Tuning a nanobody against a bacterial MbtH domain protein

The target is a bacterial MbtH domain protein: MNELVQRLSEGEHPVEASLRPEKTATALKESIDRGYVHIKFTDTRGGTDLGVRLDREASNFNEADFEHQTGKVQLVGNLTLNYVKVRCIADIDLATLEGKGYLEPVEA

The starting binder is a nanobody of 115 residues: QLQLVESGGGLVQAGGSMRLSCAASRNIDRYYVGWHRQAPGKQRELVAKIIRGFTNYADSVKGRFTISRDNTKNTVYLQMNSLKVEDTAVYYCAAGRPTNDWAYWGQGTQVTVSS

Folding the sequences together gives this model.
Amino acid sequence: MNELVQRLSEGEHPVEASLRPEKTATALKESIDRGYVHIKFTDTRGGTDLGVRLDREASNFNEADFEHQTGKVQLVGNLTLNYVKVRCIADIDLATLEGKGYLEPVEA
Amino acid sequence: QLQLVESGGGLVQAGGSMRLSCAASRNIDRYYVGWHRQAPGKQRELVAKIIRGFTNYADSVKGRFTISRDNTKNTVYLQMNSLKVEDTAVYYCAAGRPTNDWAYWGQGTQVTVSS
């Protein structure tokens, strides 16, 4: 299995919502509403920015206040990284847009 | 293989409280862990679930039940307050992958709420 996929699948890693041009909770909400979010793993050289196809049923927004930029979200979604299908799980604090995450290879 | 063992059930008076425990045989940090219940003659229903620090509750128990996890003990709890006769059921602990595929089940613990 690809070395980067293995690394990001083991343990927990610092992540942030990767947003452009504005890094705000409102911008994150707009990405969530589009069903596609960018999650950056920041503990790799140069960072690893992943475009994640959001699975809304697996995600959790119950404690989110996007207007006041408080609370937290759990983002769960799918992508292919270096030809490996993976699920990305990211727990993001809305005040900082940072948190913890990991990848989980999807079995065929 | 993941083993789940429930404990803490029994008889309680309406309005009372009870805490159920679900002990896992290994680390469950990446699993959804959920409490389900089945009353006689009814379908099994999900009551509460937790993954990491994120929770969901059935509308019928919101505000009365709290699911929590102690990562140091690989144990998930269900705190049940303000119990009603309608809460009488066998309560099952289950665990699954983030997609809510409940692959592992405990044997269940009976909760009986008397008026």
């Amino acid at each position: 299995m690809n070395e980067l996929v293995q690394r990001l699948s083991e343990g927990e890693h610092p992540v942030e919502a990767s947003l452009r041009p504005e890094k705000t909770a409102t911008a994150l909400k707009e990405s969530i509403d589009r069903g596609y979010v960018h999650i950056k793993f920041t503990d790799t050289r140069g960072g690893t920015d992943l475009g994640v196809r959001l699975d809304r049923e697996a995600s959790n927004f119950n404690e989110a206040d996007f207007e006041h930029q408080t609370g937290k979200v759990q983002l769960v979604g799918n992508l292919t990284l270096n030809y490996v299908k993976v699920r990305c799980i990211a727990d993001i604090d809305l005040a900082t847009l940072e948190g913890k995450g990991y990848l989980e290879p999807v079995e065929a | 293989q993941l083993q789940l063992v429930e404990s803490g059930g029994g008889l309680v008076q309406a309005g009372g409280s009870m805490r159920l425990s679900c002990a896992a045989s290994r680390n469950i940090d990446r699993y959804y862990v959920g409490w389900h219940r089945q009353a006689p003659g009814k379908q099994r229903e999900l009551v509460a679930k937790i993954i990491r620090g994120f929770t969901n509750y059935a509308d019928s128990v919101k505000g009365r039940f709290t699911i929590s996890r102690d990562n140091t003990k690989n144990t998930v709890y269900l705190q049940m307050n303000s119990l009603k006769v309608e809460d009488t059921a066998v309560y099952y602990c289950a665990a699954g992958r983030p997609t809510n595929d409940w692959a592992y089940w405990g044997q269940g613990t009976q909760v009986t709420v008397s008026s």

The site spans several target strands, carrying Lys72, Gln74, Arg87, Ile89, Asp91, Tyr102 and Glu104, and the loops around Glu12 and Asn60. The nanobody reaches it with all three binding loops, CDR1, CDR2 and CDR3. Numbering is sequential along each chain and follows no antibody scheme. Every structure and effect on binding here is a computed guess, presumably reasonable, and none has been measured.

The first mutant puts asparagine in place of Ile51, a CDR2 residue that only grazes the target's Gln74. Computed binding goes up, and this becomes the running best. Asn51 hydrogen-bonds to Gln74, and the binder's Tyr32 now does too. An amide probably suits this polar neighbour better than isoleucine does.

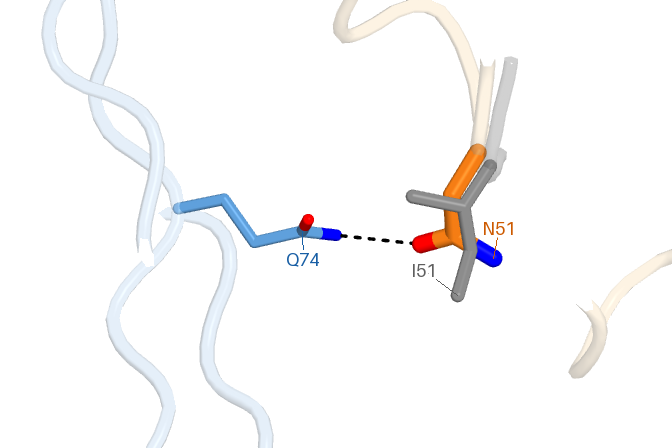
Asparagine (orange) in place of the binder's Ile51 (gray), with the target's Gln74 in blue. Only one of the repeated predictions is pictured each time, with dashes for its possible hydrogen bonds; the description keeps to bonds found in a majority of the models.

Next come phenylalanine in place of Tyr32 in CDR1 and methionine in place of Pro98 in CDR3. The tyrosine hydrogen-bonds to the target's Gln74 and Ala58 backbone, while the proline brushes Arg87 and its neighbours. The pair is predicted to be damaging. Met98 rests against Arg87, but Phe32 makes neither hydrogen bond. The missing hydroxyl is a plausible cause, though the methionine may contribute.

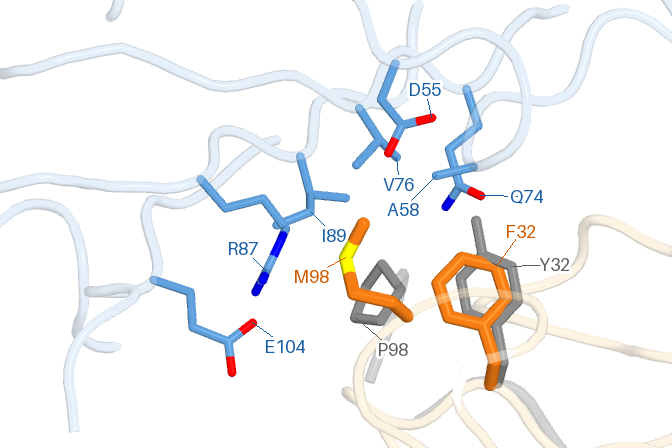
The binder's Phe32 and Met98 substitutions, with target residues Ala58, Gln74 and Arg87.

In CDR1, Arg30 hydrogen-bonds to the target's backbone at Ser9 and Gly11 and lies against its Tyr102. With asparagine in place of Arg30, computed binding falls sharply, and no reliable pose emerges. Asparagine is probably too short to do both jobs.

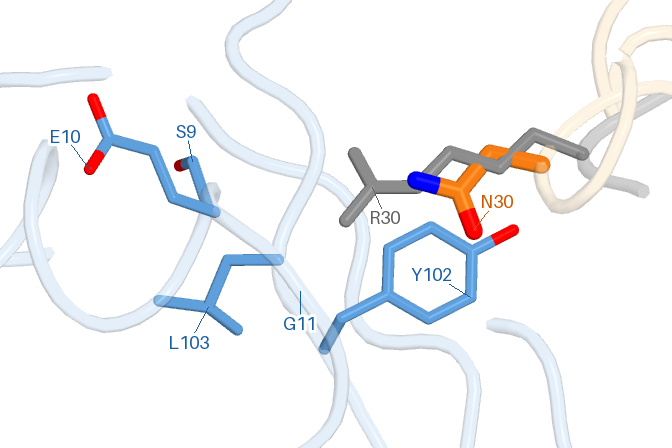
Asparagine in place of the binder's Arg30, with target residues Ser9, Gly11 and Tyr102.

Valine in place of Pro98 alters the binder's light contact with the target's Ala58, Val76, Arg87, Ile89 and Glu104. The substitution is predicted to be neutral and is not kept. Valine just reaches Arg87. The binder's Thr99 gains contact with Ala58 while its Tyr32 loses the bond to Gln74, changes that may offset each other.

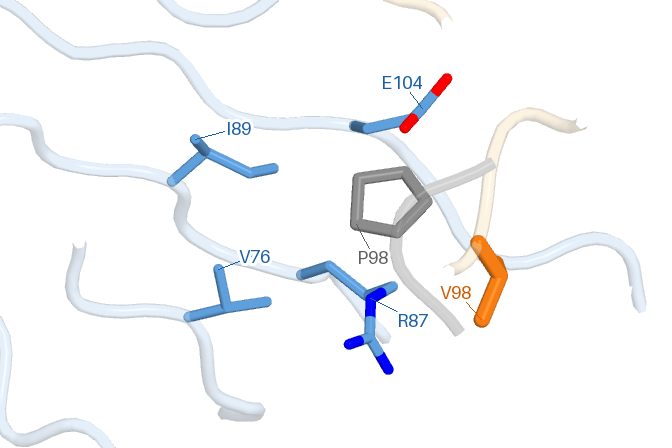
Valine in place of the binder's Pro98, with target residues Val76, Arg87, Ile89 and Glu104.

Another mutant has isoleucine in place of both Arg30, the binder's link to the target's Ser9 and Gly11, and the loosely engaged Pro98. This is predicted to be strongly deleterious. Ile30 contacts the target's Gly11 and Tyr102, and Ile98 its Arg87 and Glu104, but the arginine's hydrogen bonds are gone, as is the binder's bond from Tyr32 to target Ala58. The new packing apparently cannot make up for these losses.

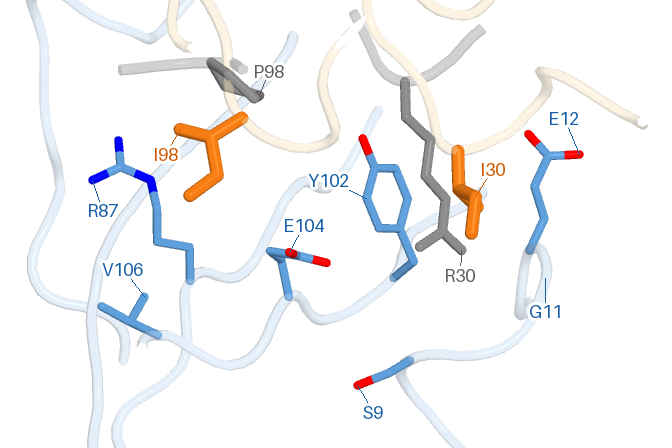
The binder's Ile30 and Ile98 substitutions, with target residues Gly11, Arg87, Tyr102 and Glu104.

Glutamate in place of Gly53, a CDR2 residue skimming the target's Glu63 and Lys72, is paired with isoleucine in place of Pro98, near the target's Arg87. Computed binding goes down. Yet Glu53 forms a salt bridge with Lys72 and Ile98 leans on Arg87, so the contacts do not explain the result.

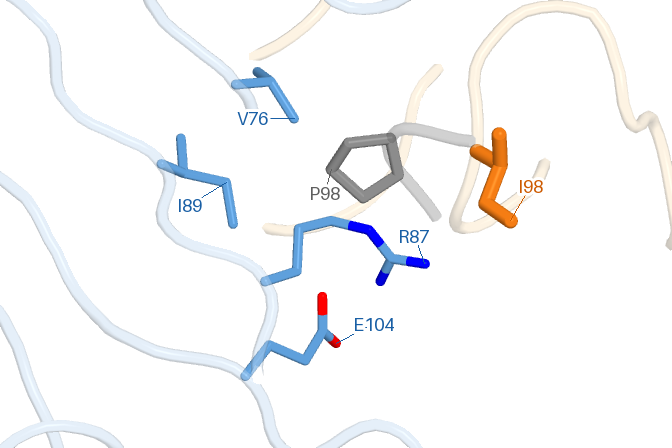
Isoleucine in place of the binder's Pro98, with target residues Val76, Arg87, Ile89 and Glu104.

Three binder substitutions then arrive together: leucine in place of Tyr32, glutamine in place of Arg97 and isoleucine in place of Thr99. On the target, the tyrosine bonds to Ala58 and Gln74, the arginine pairs with Glu104, and the threonine touches Arg87. The combination is predicted to be very damaging, and the nanobody cannot be placed with confidence. Removing a hydroxyl and a charge that both had partners is a likely reason, but no single change can be blamed.

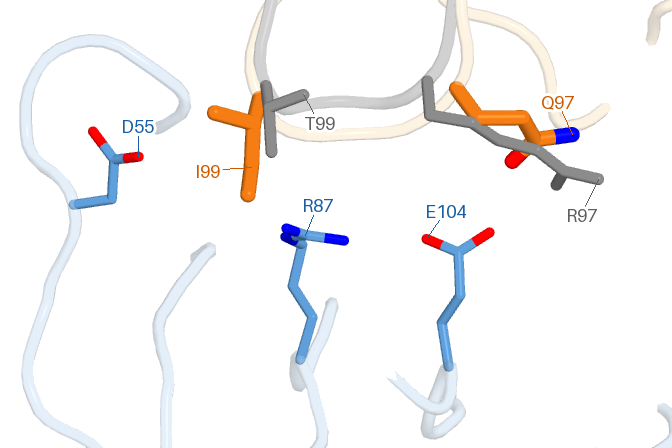
The binder's Gln97 and Ile99 substitutions, laid onto the earlier pose, with target residues Asp55, Arg87 and Glu104.

The next mutant carries valine in place of Arg30 and, in CDR2, asparagine in place of Thr55 and serine in place of Asn56. The arginine holds the target's Ser9 and Gly11, and the threonine's backbone bonds to the target's Asn60 and Asn62, which Asn56 only brushes. Computed binding drops steeply, leaving no dependable pose. Losing Arg30 could be enough, given the earlier single substitution there, so this says little about the other two.

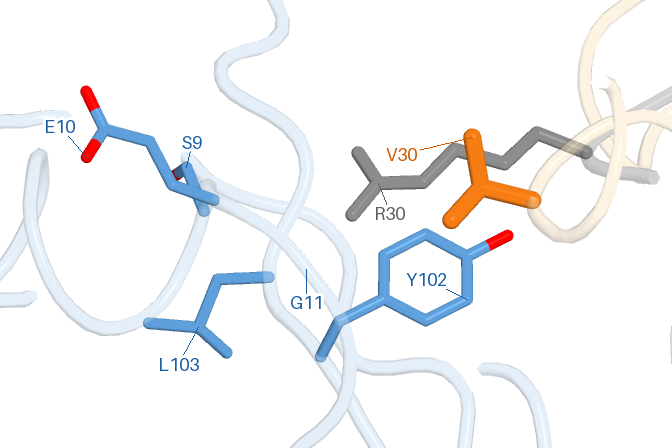
Valine in place of the binder's Arg30, with target residues Ser9, Gly11 and Tyr102.

Phe54 in CDR2 lies across the target's Asn60, Lys72, Val73, Gln74 and Asp91. Aspartate in place of Phe54 is predicted to be highly deleterious, with no convincing complex. The likely cost is twofold: a broad ring is lost, and a negative charge would land near Asp91.

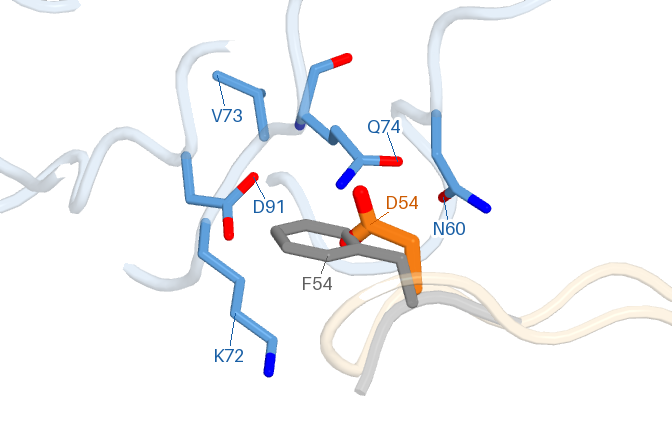
Aspartate in place of the binder's Phe54, laid onto the earlier pose, with target residues Asn60, Lys72, Gln74 and Asp91.

Valine in place of Pro98 returns, now with serine in place of Asn100. Both old CDR3 residues touch the target lightly, the proline around Arg87 and the asparagine at Glu57. The pair is predicted to be advantageous and joins Asn51 in the running best. Val98 still makes only faint contacts, and Ser100 has no steady partner. The binder's Asp29 no longer sits near the like-charged target Glu12, though its Tyr32 loses the bond to target Ala58. Since valine alone was neutral, the serine seems to matter, by itself or with the valine, perhaps by changing how the loop sits.

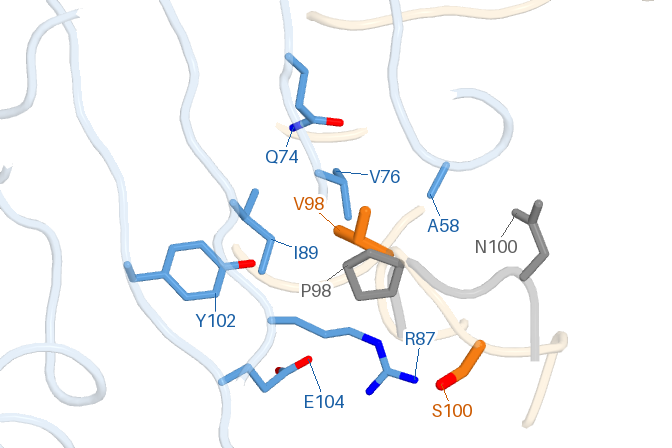
The binder's Val98 and Ser100 substitutions, with target residues Ala58, Gln74, Val76 and Tyr102.

On that background come phenylalanine in place of Asn51, glutamate in place of Gly53 and serine in place of Thr99. The old residues respectively bond to the target's Gln74, graze its Lys72 and rest on its Arg87. Computed binding rises, and all three substitutions enter the running best. Phe51 lies against the target's Gln74 and Ile89 while bonding to Gln74 through its backbone. Glu53 forms a salt bridge with Lys72, and Ser99 bonds to the target's Glu57 and touches its Ala58. The binder's Arg52 also gains packing, and its Tyr32 switches its bond from Gln74 to Ala58. Each change looks useful, but their shares cannot be separated.

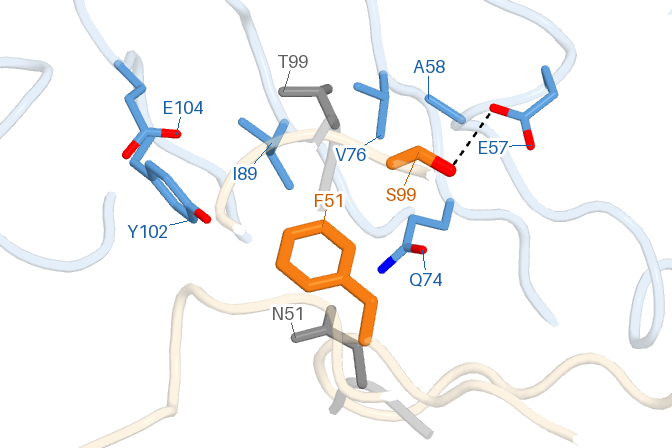
The binder's Phe51 and Ser99 substitutions, with target residues Glu57, Ala58, Gln74 and Ile89.

Alanine in place of Thr55 and leucine in place of Ser99 change binder residues that bond to the target's Asn60 and Asn62, and to its Glu57, respectively. The mutant is predicted to be severely damaging and has no trustworthy pose. Leucine is bulkier than serine and lacks its hydroxyl, which may be the trouble. Thr55 bonds through its backbone, so any harm from alanine would probably be indirect.

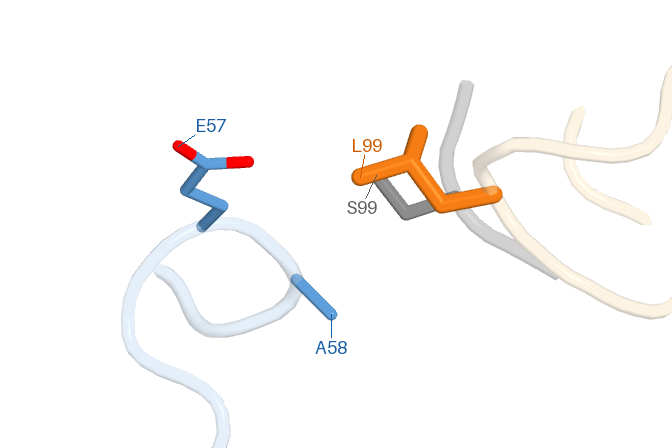
Leucine in place of the binder's Ser99, with target residues Glu57 and Ala58.

In CDR2, Arg52 forms salt bridges with the target's Glu12 and Asp91, and Asn56 bonds to the target's Asn60. With aspartate in place of Arg52 and tyrosine in place of Asn56, computed binding plunges and the pose becomes uncertain. Reversing a charge beside two acidic residues is the obvious suspect, although the large tyrosine may also fit poorly.

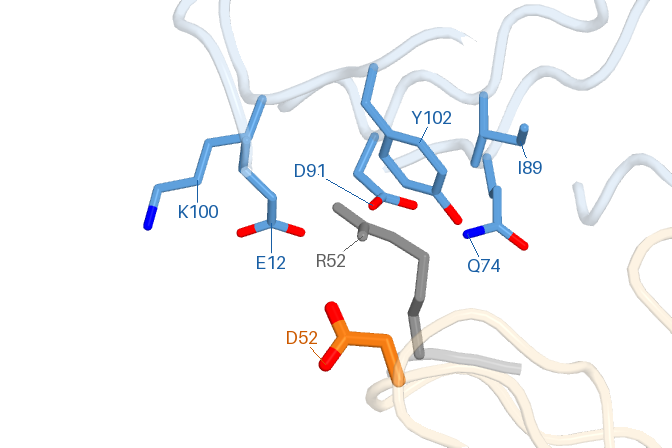
Aspartate in place of the binder's Arg52, with target residues Glu12, Ile89, Asp91 and Tyr102.

Histidine in place of Arg97 changes the CDR3 residue that forms a salt bridge with the target's Glu104. It is predicted to be strongly deleterious. His97 hydrogen-bonds to Glu104 and, through its backbone, to the target's Arg87, but the salt bridge is gone. In CDR2, Phe51 loses its backbone bond and Arg52 some packing. A shorter, mostly uncharged side chain may both weaken the attraction and shift the nanobody.

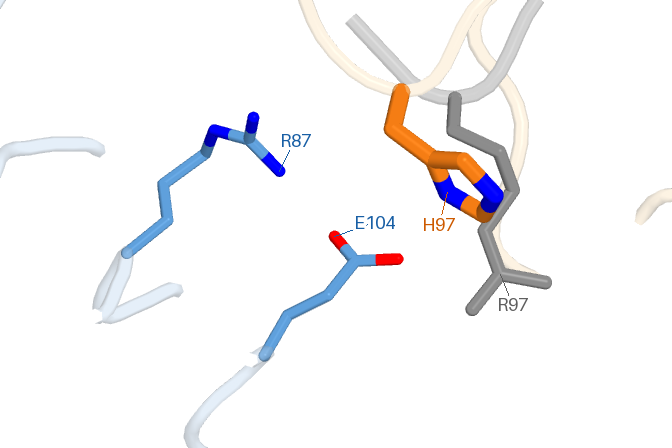
Histidine in place of the binder's Arg97, with target residues Arg87 and Glu104.

The binder's Ser99 bonds to the target's Glu57 and sits against its Ala58. Aspartate in place of Ser99 sends computed binding far down, with no reliable placement. The new carboxylate would probably repel Glu57.

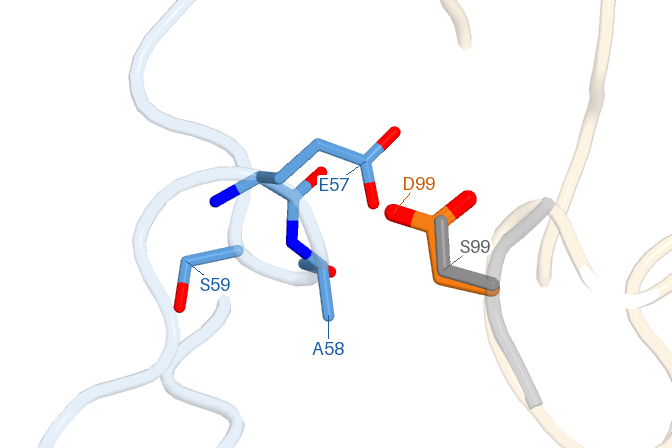
Aspartate in place of the binder's Ser99, laid onto the earlier pose, with target residues Glu57, Ala58 and Ser59.

Leucine in place of Arg30 is combined with glycine in place of Glu53. The binder's arginine engages the target's Ser9, Gly11 and Tyr102, and its glutamate pairs with the target's Lys72. The result is predicted to be very damaging, and no pose is well supported. Both changes remove polar contacts, and the loss fits the pattern of every other mutant lacking Arg30.

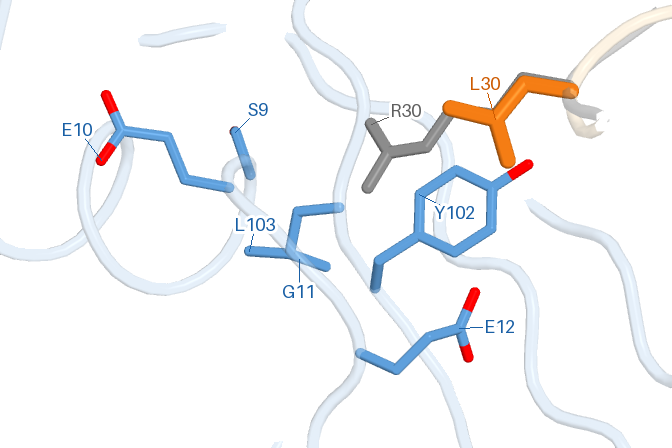
Leucine in place of the binder's Arg30, laid onto the earlier pose, with target residues Ser9, Gly11 and Tyr102.

The best design overall differs from the start by Phe51, Glu53, Val98, Ser99 and Ser100. Its predicted binding is far better, and its confidently modelled interface also shows the binder's Lys49 and Ser100 engaging the target's Glu57.

Its sequence is: QLQLVESGGGLVQAGGSMRLSCAASRNIDRYYVGWHRQAPGKQRELVAKIFREFTNYADSVKGRFTISRDNTKNTVYLQMNSLKVEDTAVYYCAAGRVSSDWAYWGQGTQVTVSS

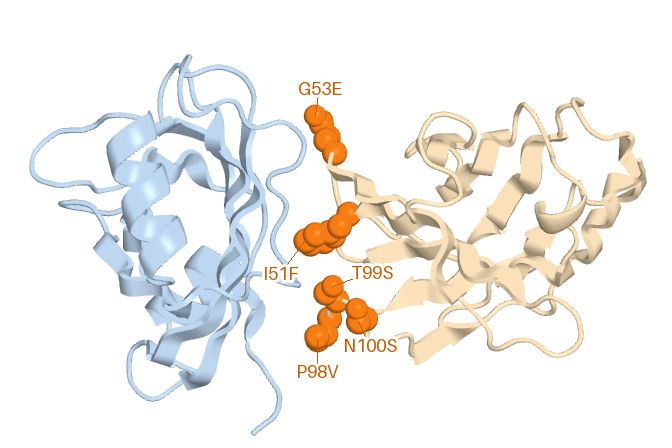
The whole final complex, with the target pale blue, the binder pale orange and the side chains that differ from the start as orange spheres.

The predictions favor a binder that answers this target's charges: arginine at 52 for the target's Glu12 and Asp91, and arginine at 97 for its Glu104. They also favor arginine at 30 to reach the target's backbone at Ser9 and Gly11, and a broad ring at 54 to cover the strands. Binder Tyr32, Thr55 and Asn56 add hydrogen bonds, though none was changed alone.

As a group, a ring at binder position 51, glutamate at 53 facing the target's Lys72, and serine at 99 facing its Glu57 are favored too, as is serine at 100 alongside valine at 98. The predictions argue against shortening the interface arginines, trading polar contacts for hydrophobic bulk, and placing acidic side chains at binder positions 54, 99 and probably 52, where the target already carries negative charge.